Designing a minibinder against the enamine deaminase RidA

The target is the enamine deaminase RidA from the Terrabacteria group.

Target sequence: MNQNIKLLRNSNLADVSYAYASEIAEGSKIYHLAGACPLDRDGKVPENLSIGEQATLCVENIQSVLAQIGATLKDIAYTRVLVATQDRDDLVEAWHAYEAFMGEHDAPSTLHGVTVLGYPNQKVEIEVVVAIK

Starting binder sequence: VDYLALAESLDDDDDGDDSRRGRRRRRLREMAKEALKRLASPSLSPVEVSIAKRELIVIAQQLRSYGQVDIYERIMRAVQQ

Computed backbone of the complex, before any changes:
């Protein structure tokens, strides 16, 4: 188990599916990753993907960056999930697809609906902060 | 491969486990059902199939970690075809 990040819960708050805070161990390197977009190798968002499939592609692209720096998803200290929608069900779909990758590592997170994202066809963007030693 | 039949076989009774782990397991099962229904669609392109399968594999691996080994094995057999 990676002990670089301590997930903090709070018994005075609702028992939600994410930790309320993360503590990063002293001496860690901190990486602010660029927002991951659901791009293929040609820099395009594939057409006709579901929200969950776009989220999956976003996390896969994050994993590629993590591999480059010797990290895994368990080194994520904070996540922001952005979904271009006005439908709460779309937010839930993106969140669940992201959460499936994280398993028991339920880092502090935010989930927002936004008006539009930057690439054509883009409905999901996921931004993470990573800490490793 | 009959993805819809597999999805229907995942219908689940609420076992009353309201722990964080129990809620995650039930959510994973629901997600697996939805992904299988997605794969059952006759209109998916090869790219859509590939990505949908990868999503389902992630879900199945998590279900295995929650003790759902039979479901995991059935899903993996289905997506390998």
């Amino acid at each position: 188990m990676n002990q670089n990040i301590k997930l903090l819960r709070n018994s005075n708050l609702a028992d939600v599916s994410y930790a309320y805070a993360s503590e990063i161990a002293e001496g860690s390197k901190i990486y602010h990753l660029a927002g991951a977009c659901p791009l293929d190798r040609d820099g395009k968002v594939p057409e006709n993907l579901s929200i969950g499939e776009q989220a999956t592609l976003c996390v896969e692209n994050i994993q590629s960056v993590l591999a480059q720096i010797g990290a895994t998803l368990k080194d994520i200290a904070y996540t922001r999930v952005l979904v271009a929608t006005q439908d709460r069900d779309d937010l839930v779909e993106a969140w669940h697809a992201y959460e499936a990758f994280m398993g028991e590592h339920d880092a502090p997170s935010t989930l927002h609906g936004v008006t539009v994202l930057g690439y054509p066809n883009q409905k999901v963007e996921i931004e993470v902060v990573v800490a490793i030693k | 491969v009959d993805y819809l039949a597999l999805a229907e076989s995942l219908d689940d009774d609420d076992d009353g486990d309201d722990s964080r782990r129990g809620r995650r397991r039930r959510r994973l099962r629901e997600m697996a059902k939805e992904a299988l229904k997605r794969l059952a669609s006759p209109s998916l392109s090869p790219v859509e199939v590939s990505i949908a399968k990868r999503e389902l594999i992630v879900i199945a691996q998590q279900l295995r970690s929650y003790g759902q080994v039979d479901i995991y094995e059935r899903i993996m057999r289905a997506v390998q075809q």

All structures and binding effects described here are computed predictions, not experimental findings.

Mutant 1. Looking at R20→I, the predicted binding verdict is unfavorable. In the template (the best design so far, here the starting one), R20 of helix 2 forms a salt bridge with target D15 and lies against target R9 despite their like charges. The mutant cannot be placed reliably, which suggests that the bridge matters more than the repulsion.

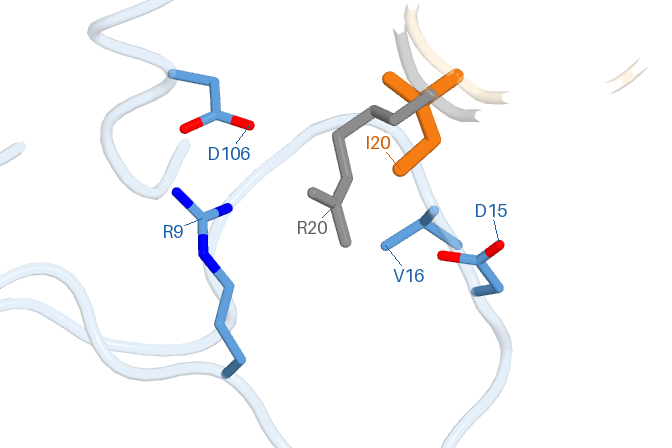
R20→I near target R9, D15, V16 and D106, with the old side chain gray, the new one orange and target residues blue. In every panel, a dashed line is a polar contact in that particular model; the discussion ignores those that don't recur across predictions.

Mutant 2. Upon Q62→I/Y66→H, the complex is predicted to form less readily. Both sites lie in helix 3, where Q62 hydrogen-bonds to the backbone of target A100 and Y66 to target E104. Isoleucine has no polar group and histidine has less reach, but the mutant's position is too uncertain to blame either.

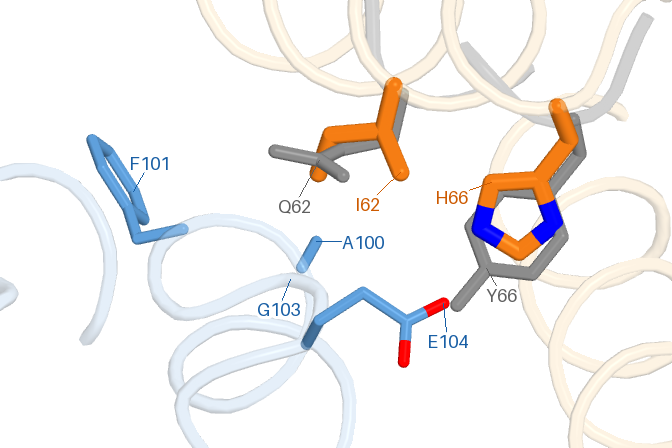
Q62→I/Y66→H laid onto the template's pose, near target A100, F101, G103 and E104.

Mutant 3. All told, the R23→P/Y66→L mutant is expected to bind more weakly. R23 holds target D15 by both side chain and backbone. Proline can do neither and tends to disrupt helices, while leucine cannot hydrogen-bond to target E104. No dependable binding arrangement emerges.

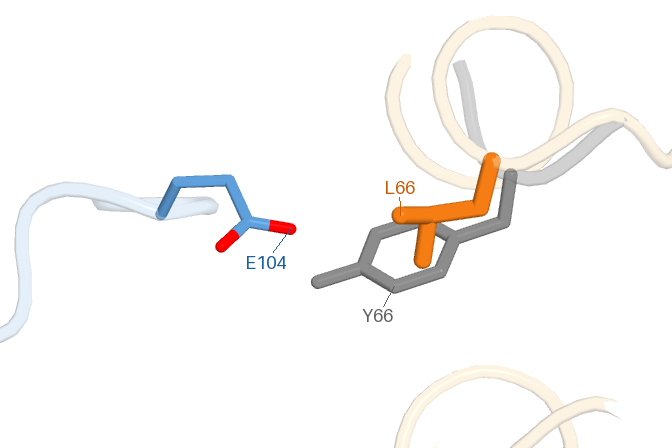
Y66→L laid onto the template's pose, beside target E104.

Mutant 4. Should R20→Q/M31→I be adopted, the model has the target held more weakly. Glutamine lacks the charge that pairs with target D15, and branched isoleucine replaces a flexible methionine resting on target H96. Either could be responsible, and the mutant has no well-defined placement.

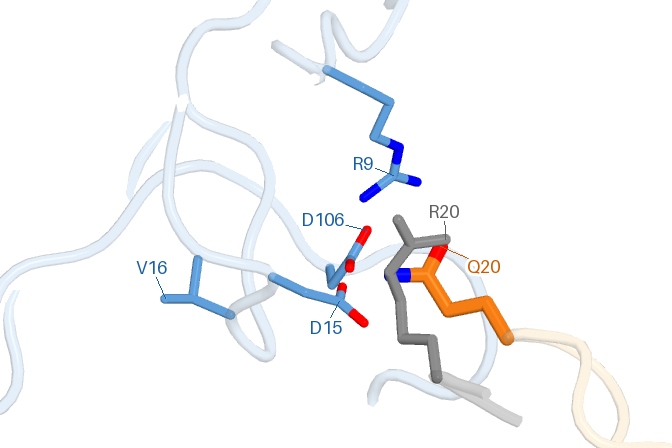
R20→Q near target R9, D15, V16 and D106.

Mutant 5. The R20→E/R23→H mutant looks, in prediction, like a worse binder than the template. Both arginines that pair with target D15 are gone. Glutamate might attract target R9 but would probably repel D15, and the model again finds no convincing fit.

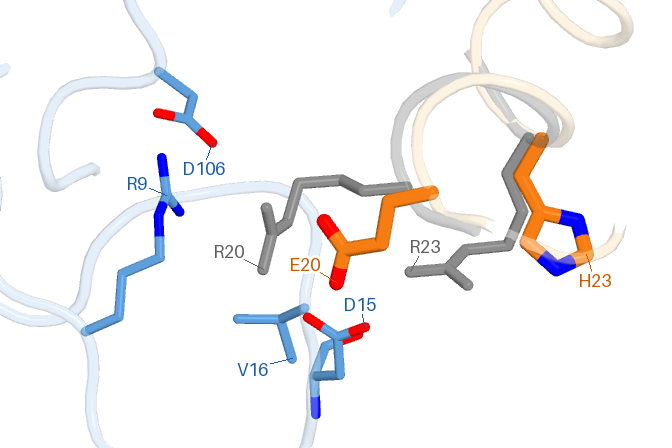
R20→E/R23→H laid onto the template's pose, near target R9, D15, V16 and D106.

Mutant 6. For R54→Q, the computed verdict is unfavorable. R54 of helix 3 lies along target E60 and forms a salt bridge with it. Shorter, neutral glutamine leaves the binder's position unresolved, so this charge pair appears to be an anchor.

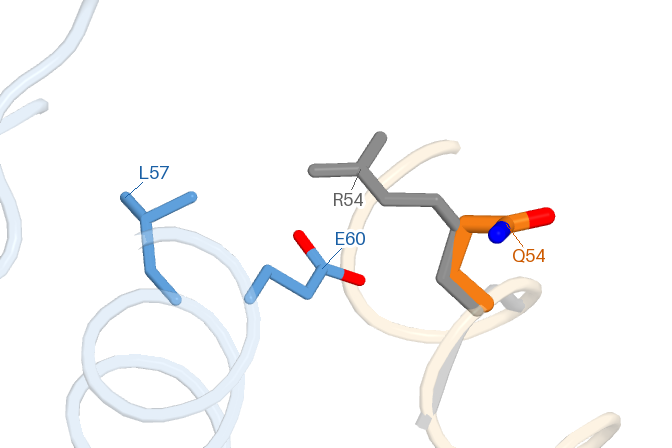
R54→Q laid onto the template's pose, near target L57 and E60.

Mutant 7. Upon R24→K/E34→K, the complex is predicted to form far more readily. R24 bridges target E104 and D106 but sits near positive R9. K24 keeps the D106 bridge, hydrogen-bonds to the backbone of target G103 and no longer crowds R9. Further along helix 2, E34 has no lasting contact, whereas K34 pairs with target E93. Both changes plausibly suit this acidic surface, though their shares cannot be separated. This mutant becomes the template.

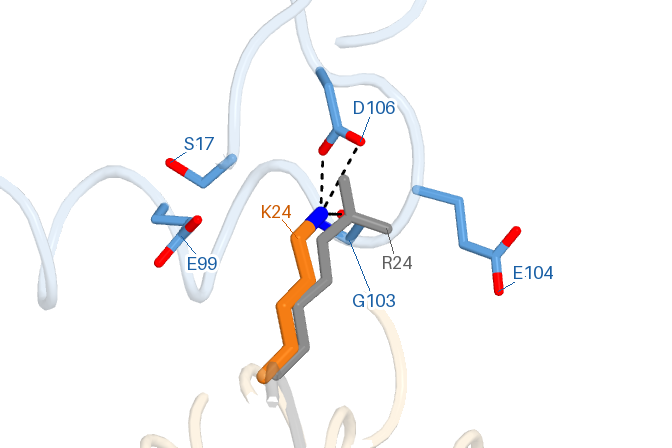
R24→K near target S17, E99, G103, E104 and D106.

Mutant 8. All told, the E55→M mutant is expected to bind more strongly. E55 of helix 3 rests on target G52 and T56, with its charge close to that of target E53. Methionine lies against all of these residues, so the gain probably comes from removing repulsion while keeping the surface covered. M55 is carried forward.

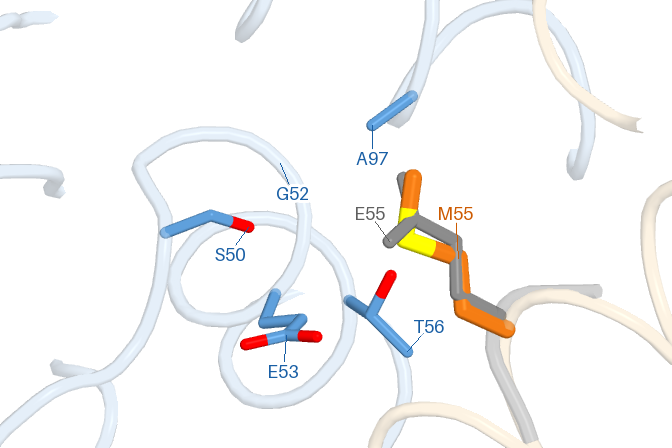
E55→M near target S50, G52, E53, T56 and A97.

Mutant 9. Should A52→G be adopted, the target is predicted to be held about as tightly. Either residue only grazes target E53. Binder I51 gains contact with target T56, while M55 loses touch with target E53 and T56, and Y66 with target E104. These shifts make little net difference, and the template stays.

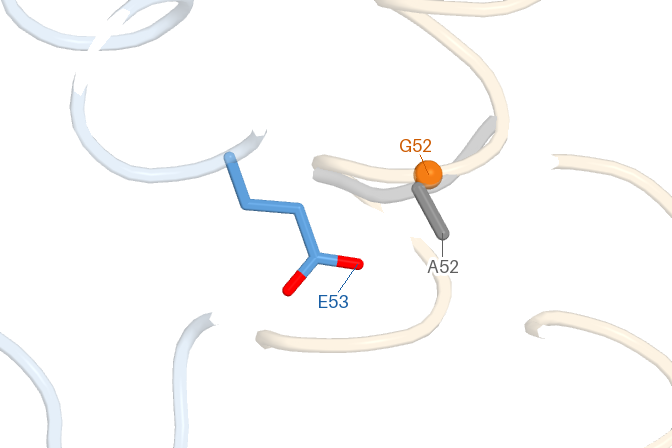
A52→G beside target E53.

Mutant 10. The K34→L/Q62→V mutant is modelled as a worse binder than the template. K34, only loosely in touch with target E93 in this template, gives way to a leucine with no steady partner. V62 meets target G103 but gives up glutamine's contact and backbone hydrogen bond with target A100. Binder R27 also loses its hydrogen bond to target H96. The lost polar interactions may explain the decline.

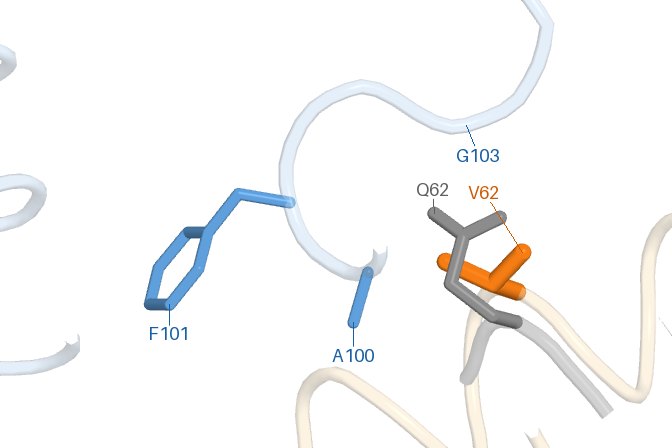
Q62→V near target A100, F101 and G103.

Mutant 11. Looking at E48→D/Q62→H, the predicted verdict is strongly unfavorable. Either acid at binder position 48 merely brushes the target loop from E47 to L49. H62 keeps the hydrogen bond to the backbone of target A100 and adds contact with F101. The contacts do not explain so large a drop.

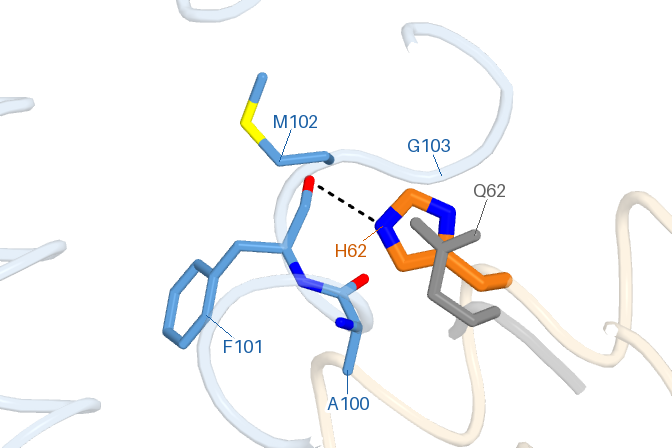
Q62→H near target A100, F101, M102 and G103.

Mutant 12. Upon M31→Y/R54→Y, the complex is expected to form far less readily. Y31 keeps methionine's contact with target H96, reaches A100 and hydrogen-bonds to E99. Y54 lies against target T56, E60 and F101 and hydrogen-bonds to Q63, but cannot form the salt bridge with E60. Binder R27, I51 and Q62 each lose an interaction too. As with mutant 6, the missing charge is a likely cause, although Y31 may contribute.

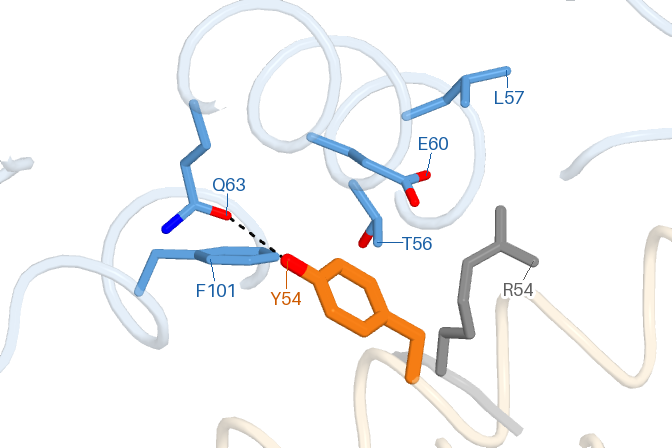
R54→Y near target T56, L57, E60, Q63 and F101.

Mutant 13. All told, the I51→V/M55→H mutant binds much as the template does in the model. Valine preserves isoleucine's contacts with target L49, E53 and L57. Histidine covers the same patch as methionine, extends to target A97 and hydrogen-bonds to T56. The additions bring no net benefit, and neither mutation is kept.

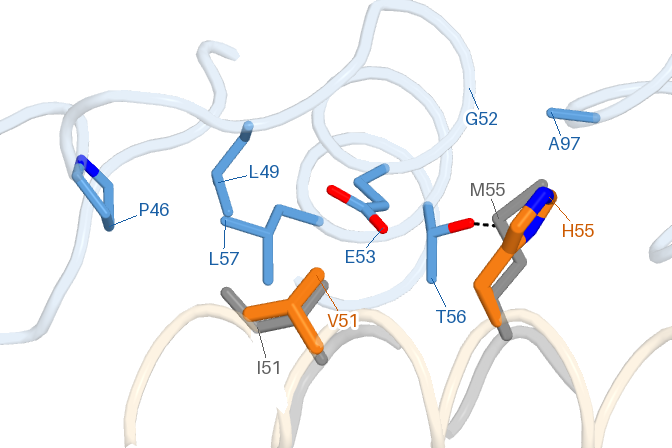
I51→V/M55→H near target P46, L49, G52, E53, T56, L57 and A97.

Mutant 14. With R38→K/I51→V, the target is expected to be held about equally tightly. Lysine reproduces arginine's salt bridge with target E53 and its hydrogen bond to the backbone of target N48, and valine again stands in for isoleucine. Both sites seem to tolerate a close chemical relative. The template is unchanged.

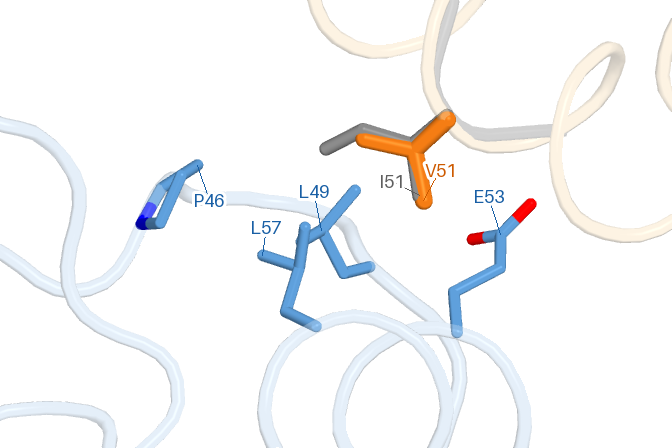
I51→V near target P46, L49, E53 and L57.

Mutant 15. The E48→V/M55→Y mutant looks like a better binder than the template in the prediction. V48 makes only glancing contacts, but it removes a negative charge near target E47 and E53. Y55 gives up methionine's contact with target E53 and spans G52, T56 and A97, whose small side chains may leave room for a ring. Binder R38 settles against target E53, while R21 and R23 lose their bridges to target E104 and D15. Either mutation could account for the gain, and both enter the template.

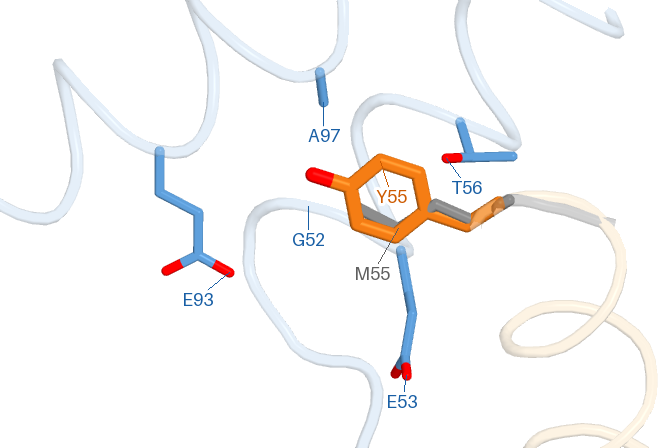
M55→Y near target G52, E53, T56, E93 and A97.

Mutant 16. For A52→K/Y66→F, the modelled verdict is unfavorable. Neither aromatic residue at position 66 holds a steady contact here. K52, unlike alanine, forms a salt bridge with target E53 and a hydrogen bond to the backbone of target N48. These are the partners of binder R38, which turns to target S50 and E93. The lysine thus appears to displace an existing interaction instead of adding to it.

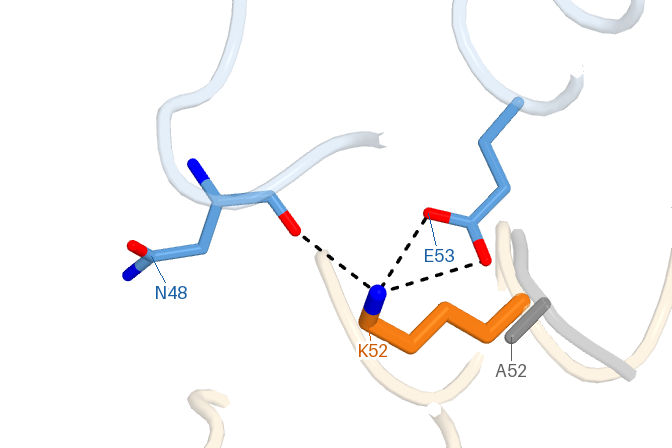
A52→K near target N48 and E53.

Mutant 17. Upon K24→Q, the complex is predicted to form about as readily. In this template K24 simply rests against target E99, without its earlier salt bridge, and glutamine touches E99 more lightly. A positive charge therefore seems dispensable here, but the template keeps K24.

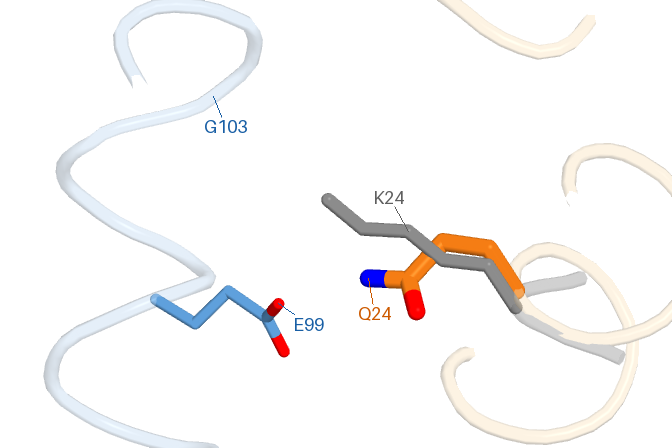
K24→Q near target E99 and G103.

Mutant 18. All told, the R27→Y/Y55→R mutant is computed to bind more weakly. Y27 still touches target H96 but loses arginine's hydrogen bond to it, and has only a hydrogen bond to target E99 in place of a salt bridge. R55 gains a bridge to target E93 but leaves A97. The new charge pair apparently fails to offset the losses, though neither mutation is tested alone.

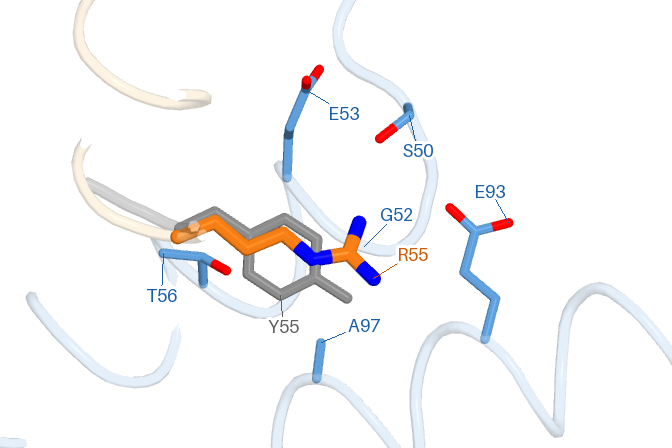
Y55→R near target S50, G52, E53, T56, E93 and A97.

Mutant 19. Should A52→N be adopted, the target is expected to be held more weakly. Asparagine lies against target E53 and hydrogen-bonds to it, where alanine hardly reaches, and binder R38 gains contact with target S50. No lost contact explains the result. Together with mutants 9 and 16, it suggests that a larger side chain here intrudes on the region where R38 meets target E53.

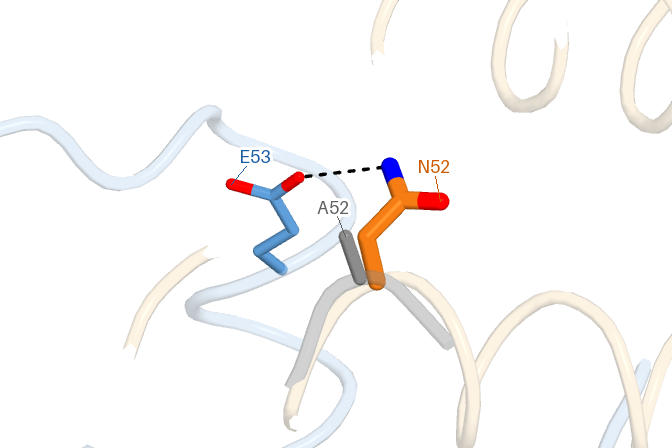
A52→N beside target E53.

The best design overall is mutant 15, which differs from the start by R24→K/E34→K/E48→V/E55→Y. It is predicted to bind far better than the starting design, and its modelled interface is well defined.

Final binder sequence: VDYLALAESLDDDDDGDDSRRGRKRRRLREMAKKALKRLASPSLSPVVVSIAKRYLIVIAQQLRSYGQVDIYERIMRAVQQ

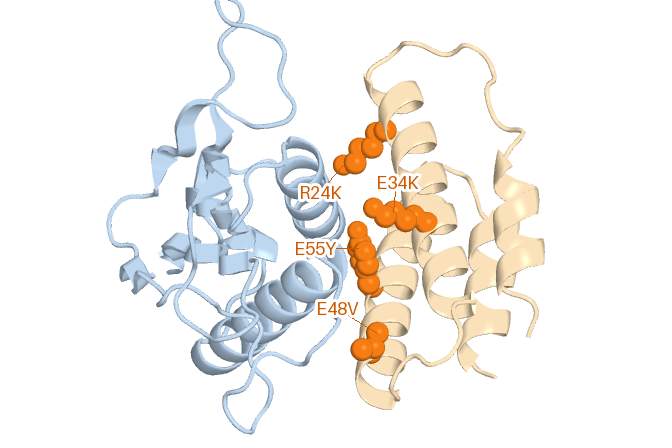
The final complex, with the target pale blue, the binder pale orange and the side chains that differ from the start as orange spheres.

Against this acidic face of RidA, the predictions favor positive side chains that each have their own partner. Binder R20 pairs with target D15, R27 with E99, K34 with E93, R38 with E53 and R54 with E60. The evidence is most direct for R20 and R54, where a lone neutral replacement lowers predicted binding. Position 38 appears to accept lysine, and position 24 accepts lysine or glutamine.

Between these charge pairs, the model favors uncharged side chains in close contact with the target. Binder M31 rests on target H96, V47 on P46, I51 (or valine) on L49 and E53, and V58 on A100 and F101. Position 55 does well with methionine or tyrosine over target G52 and T56. Q62, against target A100, is best retained, since every mutant replacing it fares worse, though always alongside a second mutation.

The predictions disfavor an acid at binder position 55, and possibly at 34 and 48, all of which lie near target glutamates. They also disfavor lysine or asparagine in place of the small residue at position 52, and the exchange of an established salt bridge for a bulky aromatic side chain, even one that touches more of the target.